# Two Helices on a Flavodoxin: Worked Questions in Interface Design

## The starting pose

The target is flavodoxin from Oceanospirillales, possibly one domain of the full protein. Flavodoxins are small electron-transfer proteins that carry a flavin cofactor.

Target sequence: MKTIYIPVGTVTGTAQAVADQVASALTEQGHQVVVDAAPSIAHLNVQAFDAILVVTATTGQGDIPDNLLPFYSELGDVFPLQTGKPFGVIALGDSSYMNFCGAGEKMEERLFELQAVAPVPKVTIDATETVTPDDDALFWLKEWIEVALAS

The binder is a 93-residue minibinder whose contacts come from two helices.

Starting binder sequence: QEDEDEEDEELEAEAERLLKELQEALQELYALYQELIQLKAEAKKDGDKDAAKEAKKLEDEISKLLKEFKKVYYEYIEIQRALRRARAARRRQ

Modelled complex:
């Protein structure tokens, strides 16, 4: 049993729905999950989470959604080291826009800067290629669970 | 069996070398980021144009190092995937 923190960046609710499906899959495997659409360092520190799994849309020209931006900024200002903590990123985007999945890339880079570990690369889910992003997320999640949450 | 063990050892040695490079890059990134935080604070406090100029140069340096880090990181991940596949195949034998 592992504890996973899932900060969510969402614009239209698609990323939230994906995060909820991912959380359900993790819970079905016996893990404890916190899905957080108003993430903060205070929430991250409520308990010693075993892993961080970011689920985020991208807005504008590769920008972080408004609900996630304070967390991203706070991580850079406070710089709470996450040395050795496994993380994953499920990035939703639209390849017809500049900086495809830029919010996911920014979060990935921030977590690397905090010395966290990404046992599998982030997954990018392109709205121009699928209408069922939760299927892509769940497919990617199989490897992430195996590698990131191995005990 | 002997050839598979030797190939696995070569992949493991390469993974270990890349991991060391990644760890060294992360230590460098951490040091640069700590300097950046300080420079941004100095630039904001006094409108110090020299500190702001140095902060921008450091941001560019951090960005370049991150790109190099991610290149090595993806190579490391591919080797780890190859090792996991090899170990799984051996269990089925």
């Amino acid at each position: 049993m592992k504890t996973i923190y899932i900060p969510v960046g969402t614009v239209t609710g698609t990323a939230q729905a994906v995060a909820d499906q991912v959380a359900s899959a993790l819970t079905e495997q016996g893990h404890q999950v916190v899905v957080d659409a108003a993430p903060s360092i205070a929430h991250l520190n409520v308990q010693a989470f075993d892993a961080i799994l970011v689920v985020t849309a991208t807005t504008g020209q590769g920008d972080i959604p408004d609900n996630l931006l304070p967390f991203y900024s706070e991580l850079g200002d406070v710089f709470p080291l996450q040395t050795g903590k496994p993380f994953g990123v499920i990035a939703l985007g639209d390849s017809s826009y500049m900086n495809f999945c830029g919010a996911g890339e920014k979060m990935e880079e921030r977590l690397f800067e905090l010395q966290a570990v990404a046992p599998v690369p982030k997954v990018t889910i392109d709205a121009t290629e699928t209408v069922t992003p939760d299927d892509d997320a769940l497919f990617w999640l199989k490897e992430w669970i195996e590698v990131a949450l191995a005990s | 069996q002997e050839d598979e063990d030797e190939e696995d050892e070569e992949l493991e040695a390469e993974a270990e070398r890349l991991l060391k490079e990644l760890q060294e890059a992360l230590q460098e990134l951490y040091a640069l980021y700590q300097e950046l935080i300080q420079l941004k604070a100095e630039a904001k406090k006094d409108g110090d144009k020299d500190a702001a100029k140095e902060a921008k140069k450091l941001e560019d340096e951090i960005s370049k190092l991150l790109k190099e880090f991610k290149k090595v990181y993806y190579e490391y991940i591919e080797i780890q995937r190859a090792l996991r596949r090899a170990r799984a195949a051996r269990r089925r034998q």

Both the structures and the shifts in binding discussed here are computed by a model that judges predicted interfaces; nothing is measured, and whether any of these designs really binds is unknown.

In the starting pose, helix 1 of the binder lays Y30, Y33 and I37 against the target's F79. Y30 also reaches the target's L81, while Y33 contacts E113 and hydrogen-bonds to R110. Helix 2 covers more ground. Its L66 rests on the target's E109 and E113, F69 on F112, and K70 pairs with the acidic E105, E108 and E109, though it also lies near the positive K122. Farther along, Y73 meets F112 and A118 and hydrogen-bonds to the backbone of A118. Y74 and I77 cover the proline-bearing loop at P119 and P121, and R81 and R84 both form salt bridges with E143.

Each round changes the best design so far, called the baseline. A substitution is carried forward only when its round produces a new baseline.

## Helix 2 at the A118 loop and E143

Q: Round 1 combines Y73F and R84K in binder helix 2. Y73 contacts the target's F112 and A118 and hydrogen-bonds to A118's backbone; R84 pairs with E143 and lies against V147. If these were the only differences from the baseline, would predicted binding remain the same?

A: No, it is predicted to decrease, and by a large margin. The model no longer settles on a trustworthy pose, so there are no new contacts to read. Y73F removes the hydroxyl that can hydrogen-bond to A118, which may contribute, but the round cannot separate it from R84K. The baseline stays.

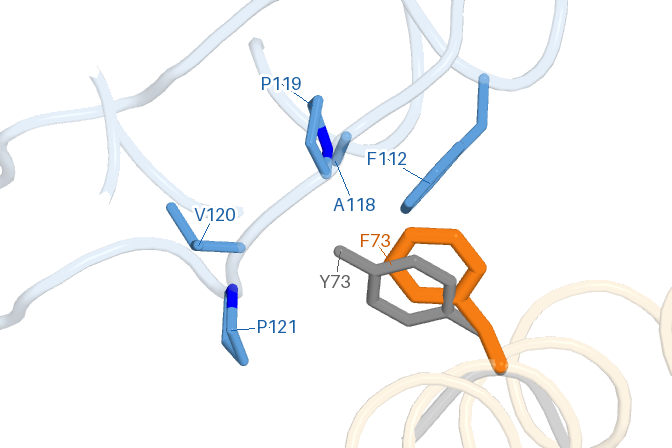
Y73F laid onto the earlier design's pose, with the old side chain gray, the new one orange and target residues F112, A118, P119, V120 and P121 blue. In every panel, a dashed line is a polar contact in that particular model; a bond that most other predictions lack is treated as absent in the text.

## Helix 1 at F79, R110 and E113

Q: Round 2 brings together Y30F, Y33W and R81I. Y30 lies on the target's F79 and L81; Y33 touches F79 and E113 and hydrogen-bonds to R110; R81, on helix 2, covers P121 and pairs with E143. If the binder carried all three, would its predicted binding get stronger?

A: No, the prediction is that it weakens greatly, again without a dependable pose. One plausible factor is R81I, which gives up the positive charge facing E143. With three substitutions at once, the blame cannot be assigned. The baseline stays.

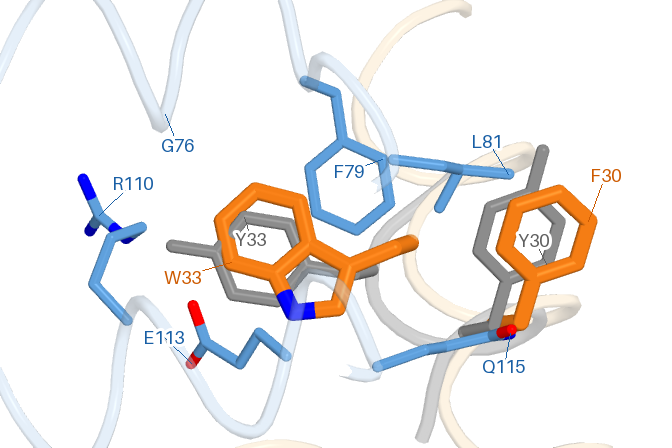
Y33W and Y30F, with target residues G76, F79, L81, R110, E113 and Q115.

Q: Round 3 makes E21Q and K44E, both on helix 1. Neither original residue has a steady contact with the target. How does predicted binding shift, if at all, with this variant?

A: It shifts upward, a plain predicted gain. The new residues do not contact the target either, and elsewhere the pose loses Y33's hydrogen bond to R110 and R81's packing on P121. The contacts therefore do not explain the gain. Both substitutions carry forward in the new baseline.

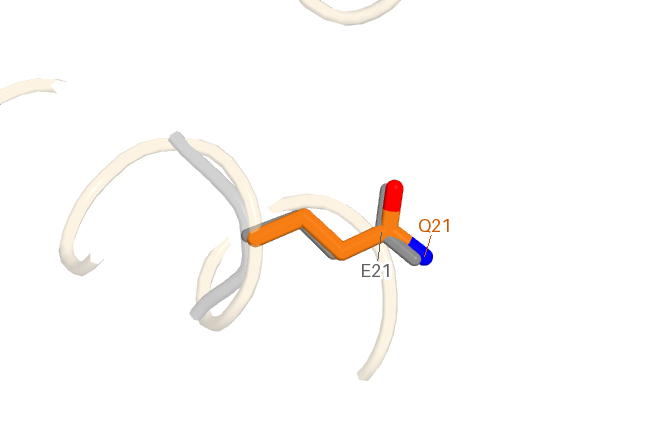
E21Q, with no target residue close enough to be drawn.

Q: Round 4 tests Y33R alone. In the current baseline, Y33 rests on the target's F79 and E113. Would you expect the substitution to loosen the binder's predicted hold?

A: No, it is predicted to tighten it, plainly. R33 keeps its contact with F79 and forms a salt bridge with E113, despite lying near the like-charged R110. Binder K67 also gains salt bridges with E105 and E109, and K70 packs on E109, while I37 loses its packing on F79. The likely reason is that a positive side chain suits the acidic E113. Y33R joins the baseline.

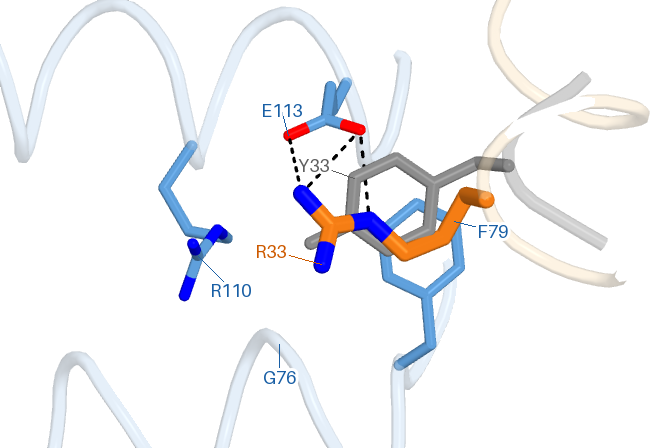
Y33R, with target residues G76, F79, R110 and E113.

## The middle of helix 2 and its outward side

Q: Round 5 is Q80R on helix 2, where Q80 has no steady contact with the target. A colleague thinks this variant is predicted to bind more poorly than the baseline. Is that right?

A: No, predicted binding is comparable. R80 finds no steady target contact either, so the added charge probably has little to act on at the interface. The baseline stays.

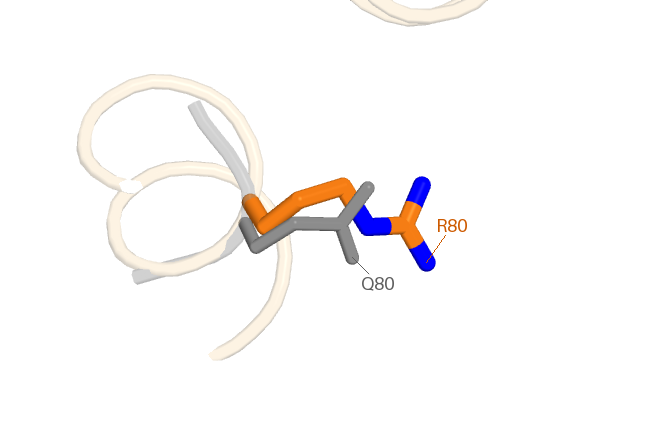
Q80R, with no target residue close enough to be drawn.

Q: Round 6 pairs L66M with I77Q. L66 lies on the target's E109 and E113, and I77 on P119 and P121. If these were the only differences from the baseline, would predicted binding remain the same?

A: Yes, it is predicted to stay about the same. M66 keeps both contacts and adds F112. Q77 stays on P121 and hydrogen-bonds to A118's backbone, and Y74 gains a hydrogen bond to K122. Against that, K67 loses its salt bridges with E105 and E109. These gains and losses may offset each other. Neither substitution is carried forward.

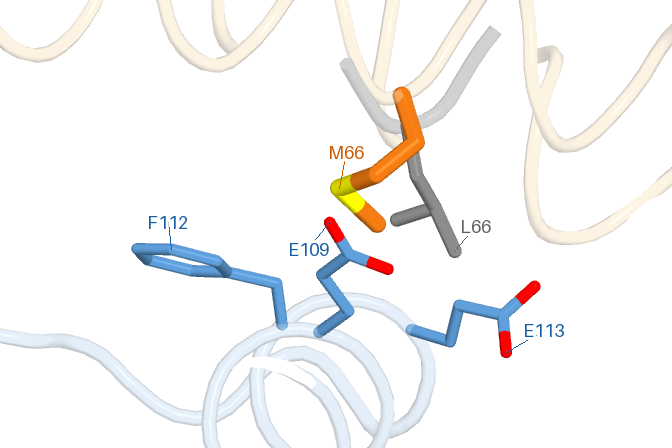
L66M, with target residues E109, F112 and E113.

Q: Round 7 keeps L66M but adds Y73A and I77V. The original L66 touches E109 and E113, Y73 meets F112 and A118 with its hydrogen bond to A118's backbone, and I77 covers P119 and P121. If the binder carried all three, would its predicted binding get stronger?

A: No, it is predicted to weaken severely, and the pose is no longer reliable. Y73A removes both an aromatic ring and a hydroxyl, a likely contributor, although I77V changes in the same round. The baseline stays.

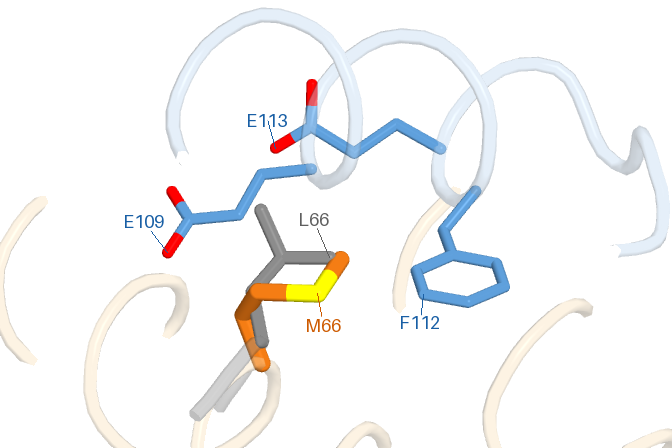
L66M, with target residues E109, F112 and E113.

## Both helices around F79, F112 and A118

Q: Round 8 joins I37Y on helix 1 with Y73F on helix 2. In this baseline I37 only grazes the target's G76, D77 and F79, whereas Y73 contacts F112 and A118 and hydrogen-bonds to A118's backbone. How does predicted binding shift, if at all?

A: It shifts downward, far below the baseline, with no pose worth trusting. The missing hydroxyl at position 73 is again a possible cause, but the larger residue at 37 arrives with it. The baseline stays.

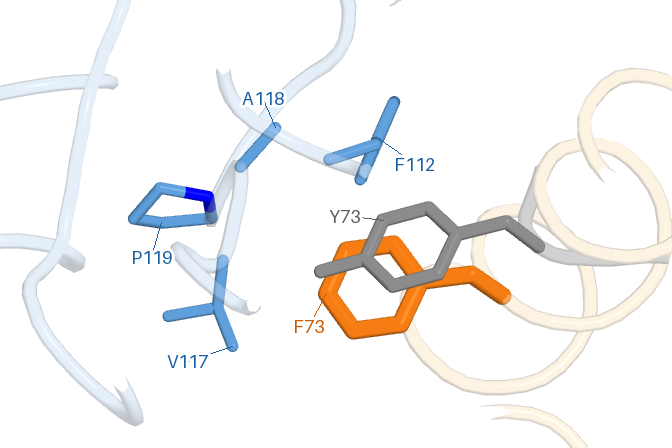
Y73F, with target residues F112, V117, A118 and P119.

Q: Round 9 makes L66Y and Y73L. L66 sits against the target's E109 and E113; Y73 holds its place at F112 and A118, including the hydrogen bond. Would you expect the pair to loosen the binder's predicted hold?

A: Yes, it is predicted to loosen drastically, and the model gives no firm placement. Leucine is greasy but cannot make a side-chain hydrogen bond to A118, which may matter here. L66Y could also contribute. The baseline stays.

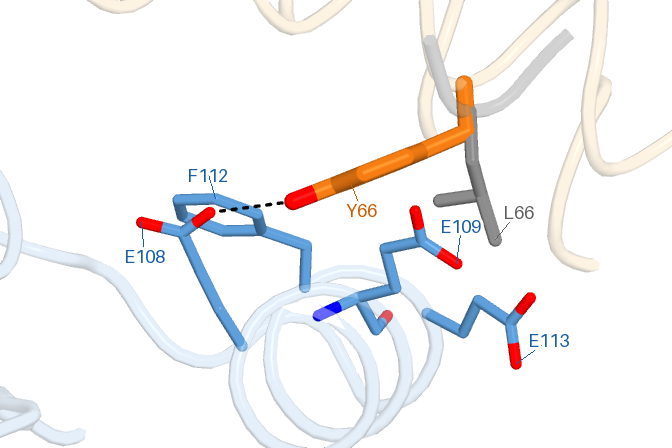
L66Y, with target residues E108, E109, F112 and E113.

Q: Round 10 introduces I37A, Y73G and Y74D. I37 skirts G76, D77 and F79; Y73 contacts F112 and A118 and hydrogen-bonds to A118's backbone; Y74 touches E108 and P121 and hydrogen-bonds to E108. A colleague thinks this variant is predicted to bind more poorly than the baseline. Is that right?

A: Yes, the colleague is right: the predicted loss is large and the pose is unreliable. Y74D places a negative charge near the acidic E108, and Y73G removes a whole side chain. Either could hurt, and the round does not rank them. The baseline stays.

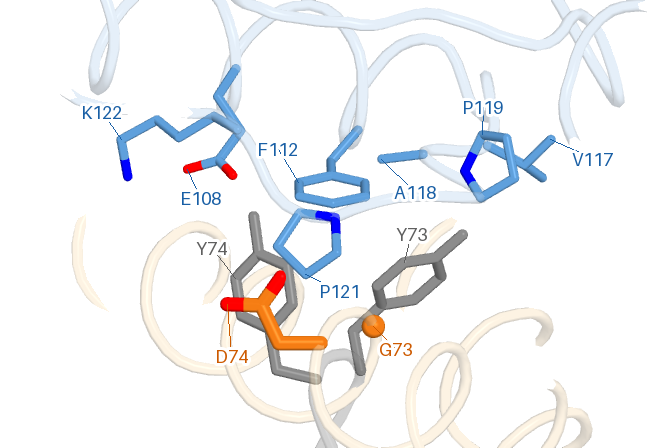
Y73G and Y74D laid onto the earlier design's pose, with target residues E108, F112, V117, A118, P119, P121 and K122.

## Helix 1 near E113 and Q115, with helix 2 opposite

Q: Round 11 combines L29F on helix 1 with R84P on helix 2. L29 lies at the edge of the target's E113, and R84 packs on V147. If these were the only differences from the baseline, would predicted binding remain the same?

A: No, it is predicted to decrease plainly, though not as steeply as when the pose is lost. F29 gains packing on F79 and E113, but P84 has no steady target contact. Proline tends to disturb a helix, so R84P is the likelier liability, though the two are not tested apart. The baseline stays.

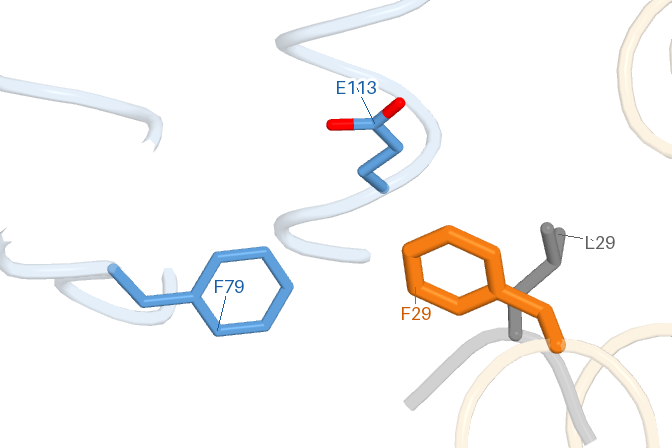
L29F, with target residues F79 and E113.

Q: Round 12 pairs L26A with Y73F. L26 packs on the target's Q115, while Y73 meets F112 and A118 and hydrogen-bonds to A118's backbone. If the binder carried both, would its predicted binding get stronger?

A: No, it is predicted to weaken greatly. This time contacts can be read: A26 only brushes Q115, and F73 stays on F112 and A118, adds P121, but has no hydrogen bond. K67 loses its salt bridges with E105 and E109, and K70 its bridge with E108. The ring's packing alone thus seems insufficient, although L26A shares the round. The baseline stays.

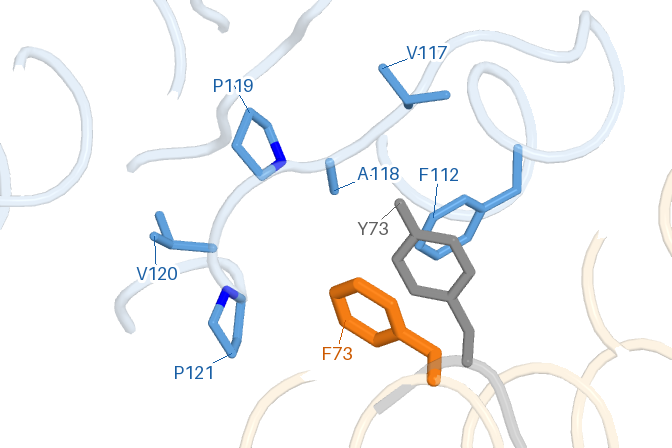
Y73F, with target residues F112, V117, A118, P119, V120 and P121.

Q: Round 13 makes R33S and Y74F. R33 lies on F79 and pairs with E113, close to the like-charged R110; Y74 touches E108 and P121 and hydrogen-bonds to E108. How does predicted binding shift, if at all?

A: It shifts sharply downward in the prediction. S33 still touches F79 but lacks the charge to pair with E113. F74 packs on E108, F112 and P121 without the hydrogen bond. I37 regains F79 and R81 regains P121, while Y30 loses F79 and K67 loses E105 and E109. Losing polar partners is a likely reason, with the two positions' shares unknown. The baseline stays.

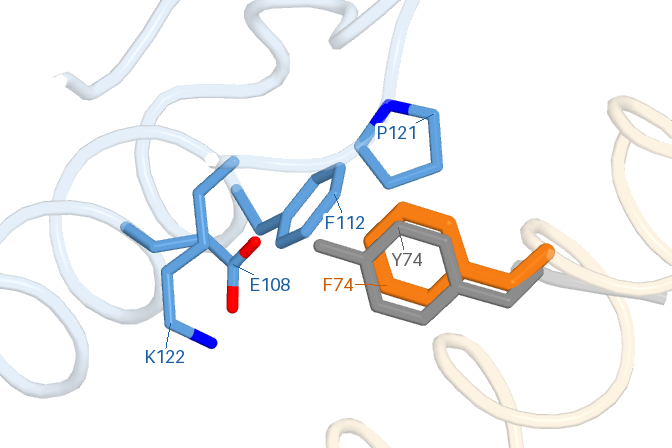
Y74F, with target residues E108, F112, P121 and K122.

## Helix 2 over the acidic patch

Q: Round 14 combines K56R, K70T and I77Q. K56 has no steady target contact. K70 pairs with E105, E108 and E109 and packs on E108, E109 and F112, but lies near the like-charged K122. I77 covers P119 and P121. Would you expect the trio to loosen the binder's predicted hold?

A: No, it is predicted to tighten it, plainly. R56 still touches nothing steadily, and T70 only skims E108, E109 and F112. Q77 packs on P121 and hydrogen-bonds to A118's backbone. Y74 gains a hydrogen bond to K122 but loses P121, which R81 now covers. Relief of the repulsion between K70 and K122 may help, yet salt bridges are given up too, so the contacts only partly explain the gain. All three substitutions enter the baseline together.

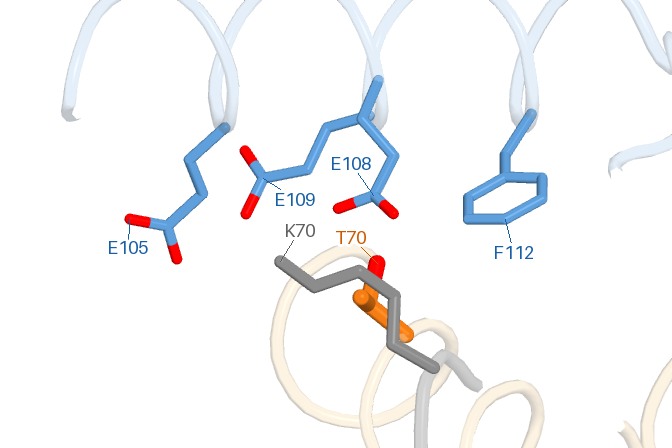
K70T, with target residues E105, E108, E109 and F112.

Q: Round 15 tries L66M alone, where L66 rests on the target's E109 and E113. A colleague thinks this variant is predicted to bind more poorly than the baseline. Is that right?

A: No, predicted binding is comparable. M66 keeps both contacts and adds F112. Leucine and methionine are both hydrophobic and similar in size, which probably makes them interchangeable here. The baseline stays.

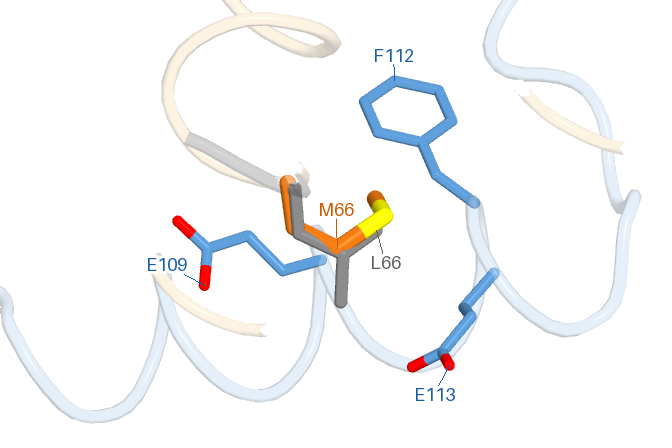
L66M, with target residues E109, F112 and E113.

## Contact and non-contact faces of the helices

Q: Round 16 is E75A alone, on helix 2. E75 has no steady contact with the target. If this were the only difference from the baseline, would predicted binding remain the same?

A: No, it is predicted to decrease greatly, and the pose becomes untrustworthy. The interface contacts do not explain why. The baseline stays.

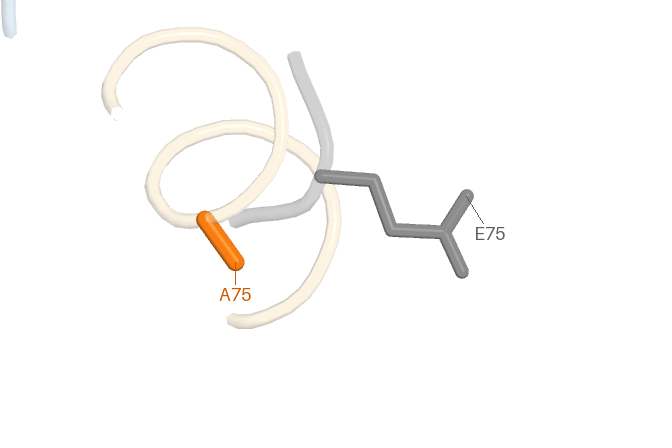
E75A laid onto the earlier design's pose, with no target residue close enough to be drawn.

Q: Round 17 makes L66K, Y73W and Y74W. L66 lies on E109 and E113; Y73 contacts F112 and A118 and hydrogen-bonds to A118's backbone; Y74 packs on E108 and hydrogen-bonds to E108 and K122. If the binder carried all three, would its predicted binding get stronger?

A: No, it is predicted to weaken severely, with no dependable pose. Tryptophan is aromatic but bulkier than tyrosine and lacks its hydroxyl, so it may be a poor replacement at either site. L66K clouds the reading. The baseline stays.

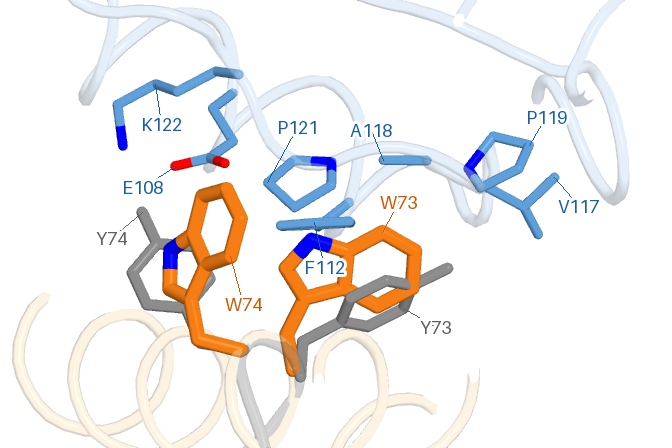
Y73W and Y74W laid onto the earlier design's pose, with target residues E108, F112, V117, A118, P119, P121 and K122.

Q: Round 18 is Q38P alone, on helix 1, where Q38 has no steady target contact. How does predicted binding shift, if at all?

A: It shifts far downward, and the predicted pose cannot be relied on. Proline commonly breaks or bends a helix, so the likely damage is to the scaffold that presents helix 1's contacts. The baseline stays.

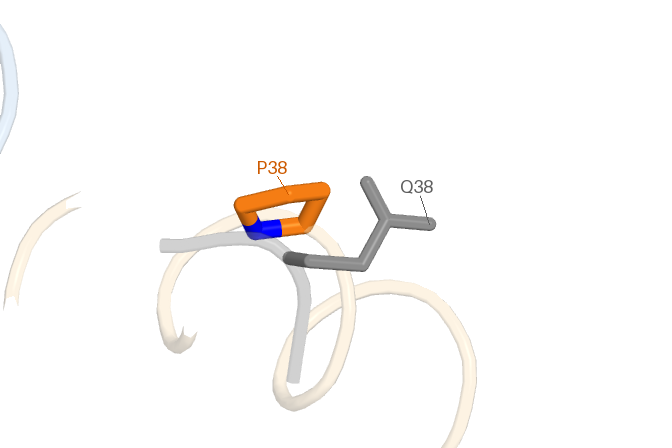
Q38P laid onto the earlier design's pose, with no target residue close enough to be drawn.

## What this target wants from a binder

The best design is the baseline from round 14, carrying E21Q, Y33R, K44E, K56R, K70T and I77Q. Its predicted binding is far better than the starting design's.

Final binder sequence: QEDEDEEDEELEAEAERLLKQLQEALQELYALRQELIQLKAEAEKDGDKDAAKEARKLEDEISKLLKEFTKVYYEYQEIQRALRRARAARRRQ

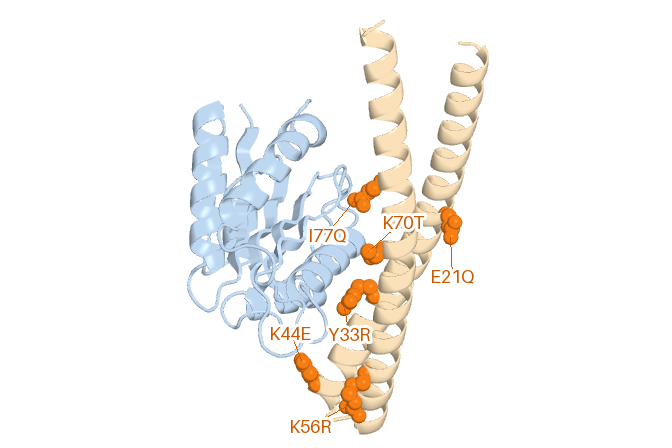
The whole final complex, with the target pale blue, the binder pale orange and the side chains that differ from the start shown as orange spheres.

On helix 1, the predictions favor arginine at position 33, where it can touch the target's F79 and pair with E113. Its gain over tyrosine is isolated; the serine and tryptophan variants do far worse, but only alongside other changes. Y30 covers F79 and L81, and K40 pairs with D77 in the final pose; neither role is tested alone.

On helix 2, tyrosine is the favored choice at 73, beside F112 and A118. Phenylalanine, leucine, alanine, glycine and tryptophan all appear in variants predicted to be far worse, always with company, so the pattern is suggestive rather than proven. Y74 also looks worth keeping for its polar contacts with E108 and K122. Position 66 accepts leucine or methionine equally well, while F69 on F112 and K67 facing E105 and E109 are untested but well placed.

Threonine at 70 and glutamine at 77 belong to a favorable trio, but their separate value is unknown; glutamine at 77 paired with L66M leaves predicted binding about the same. Near E143, the predictions lean toward keeping R81 and R84, though their replacements are never isolated.

The predictions advise against proline within the helices, most clearly at 38, and against treating residues off the interface as free to change: E75A alone is costly, while Q80R is harmless. A sound plan for this target keeps the helices intact, offers positive charge to its acidic residues, and places tyrosine where a ring and a hydroxyl can both be used.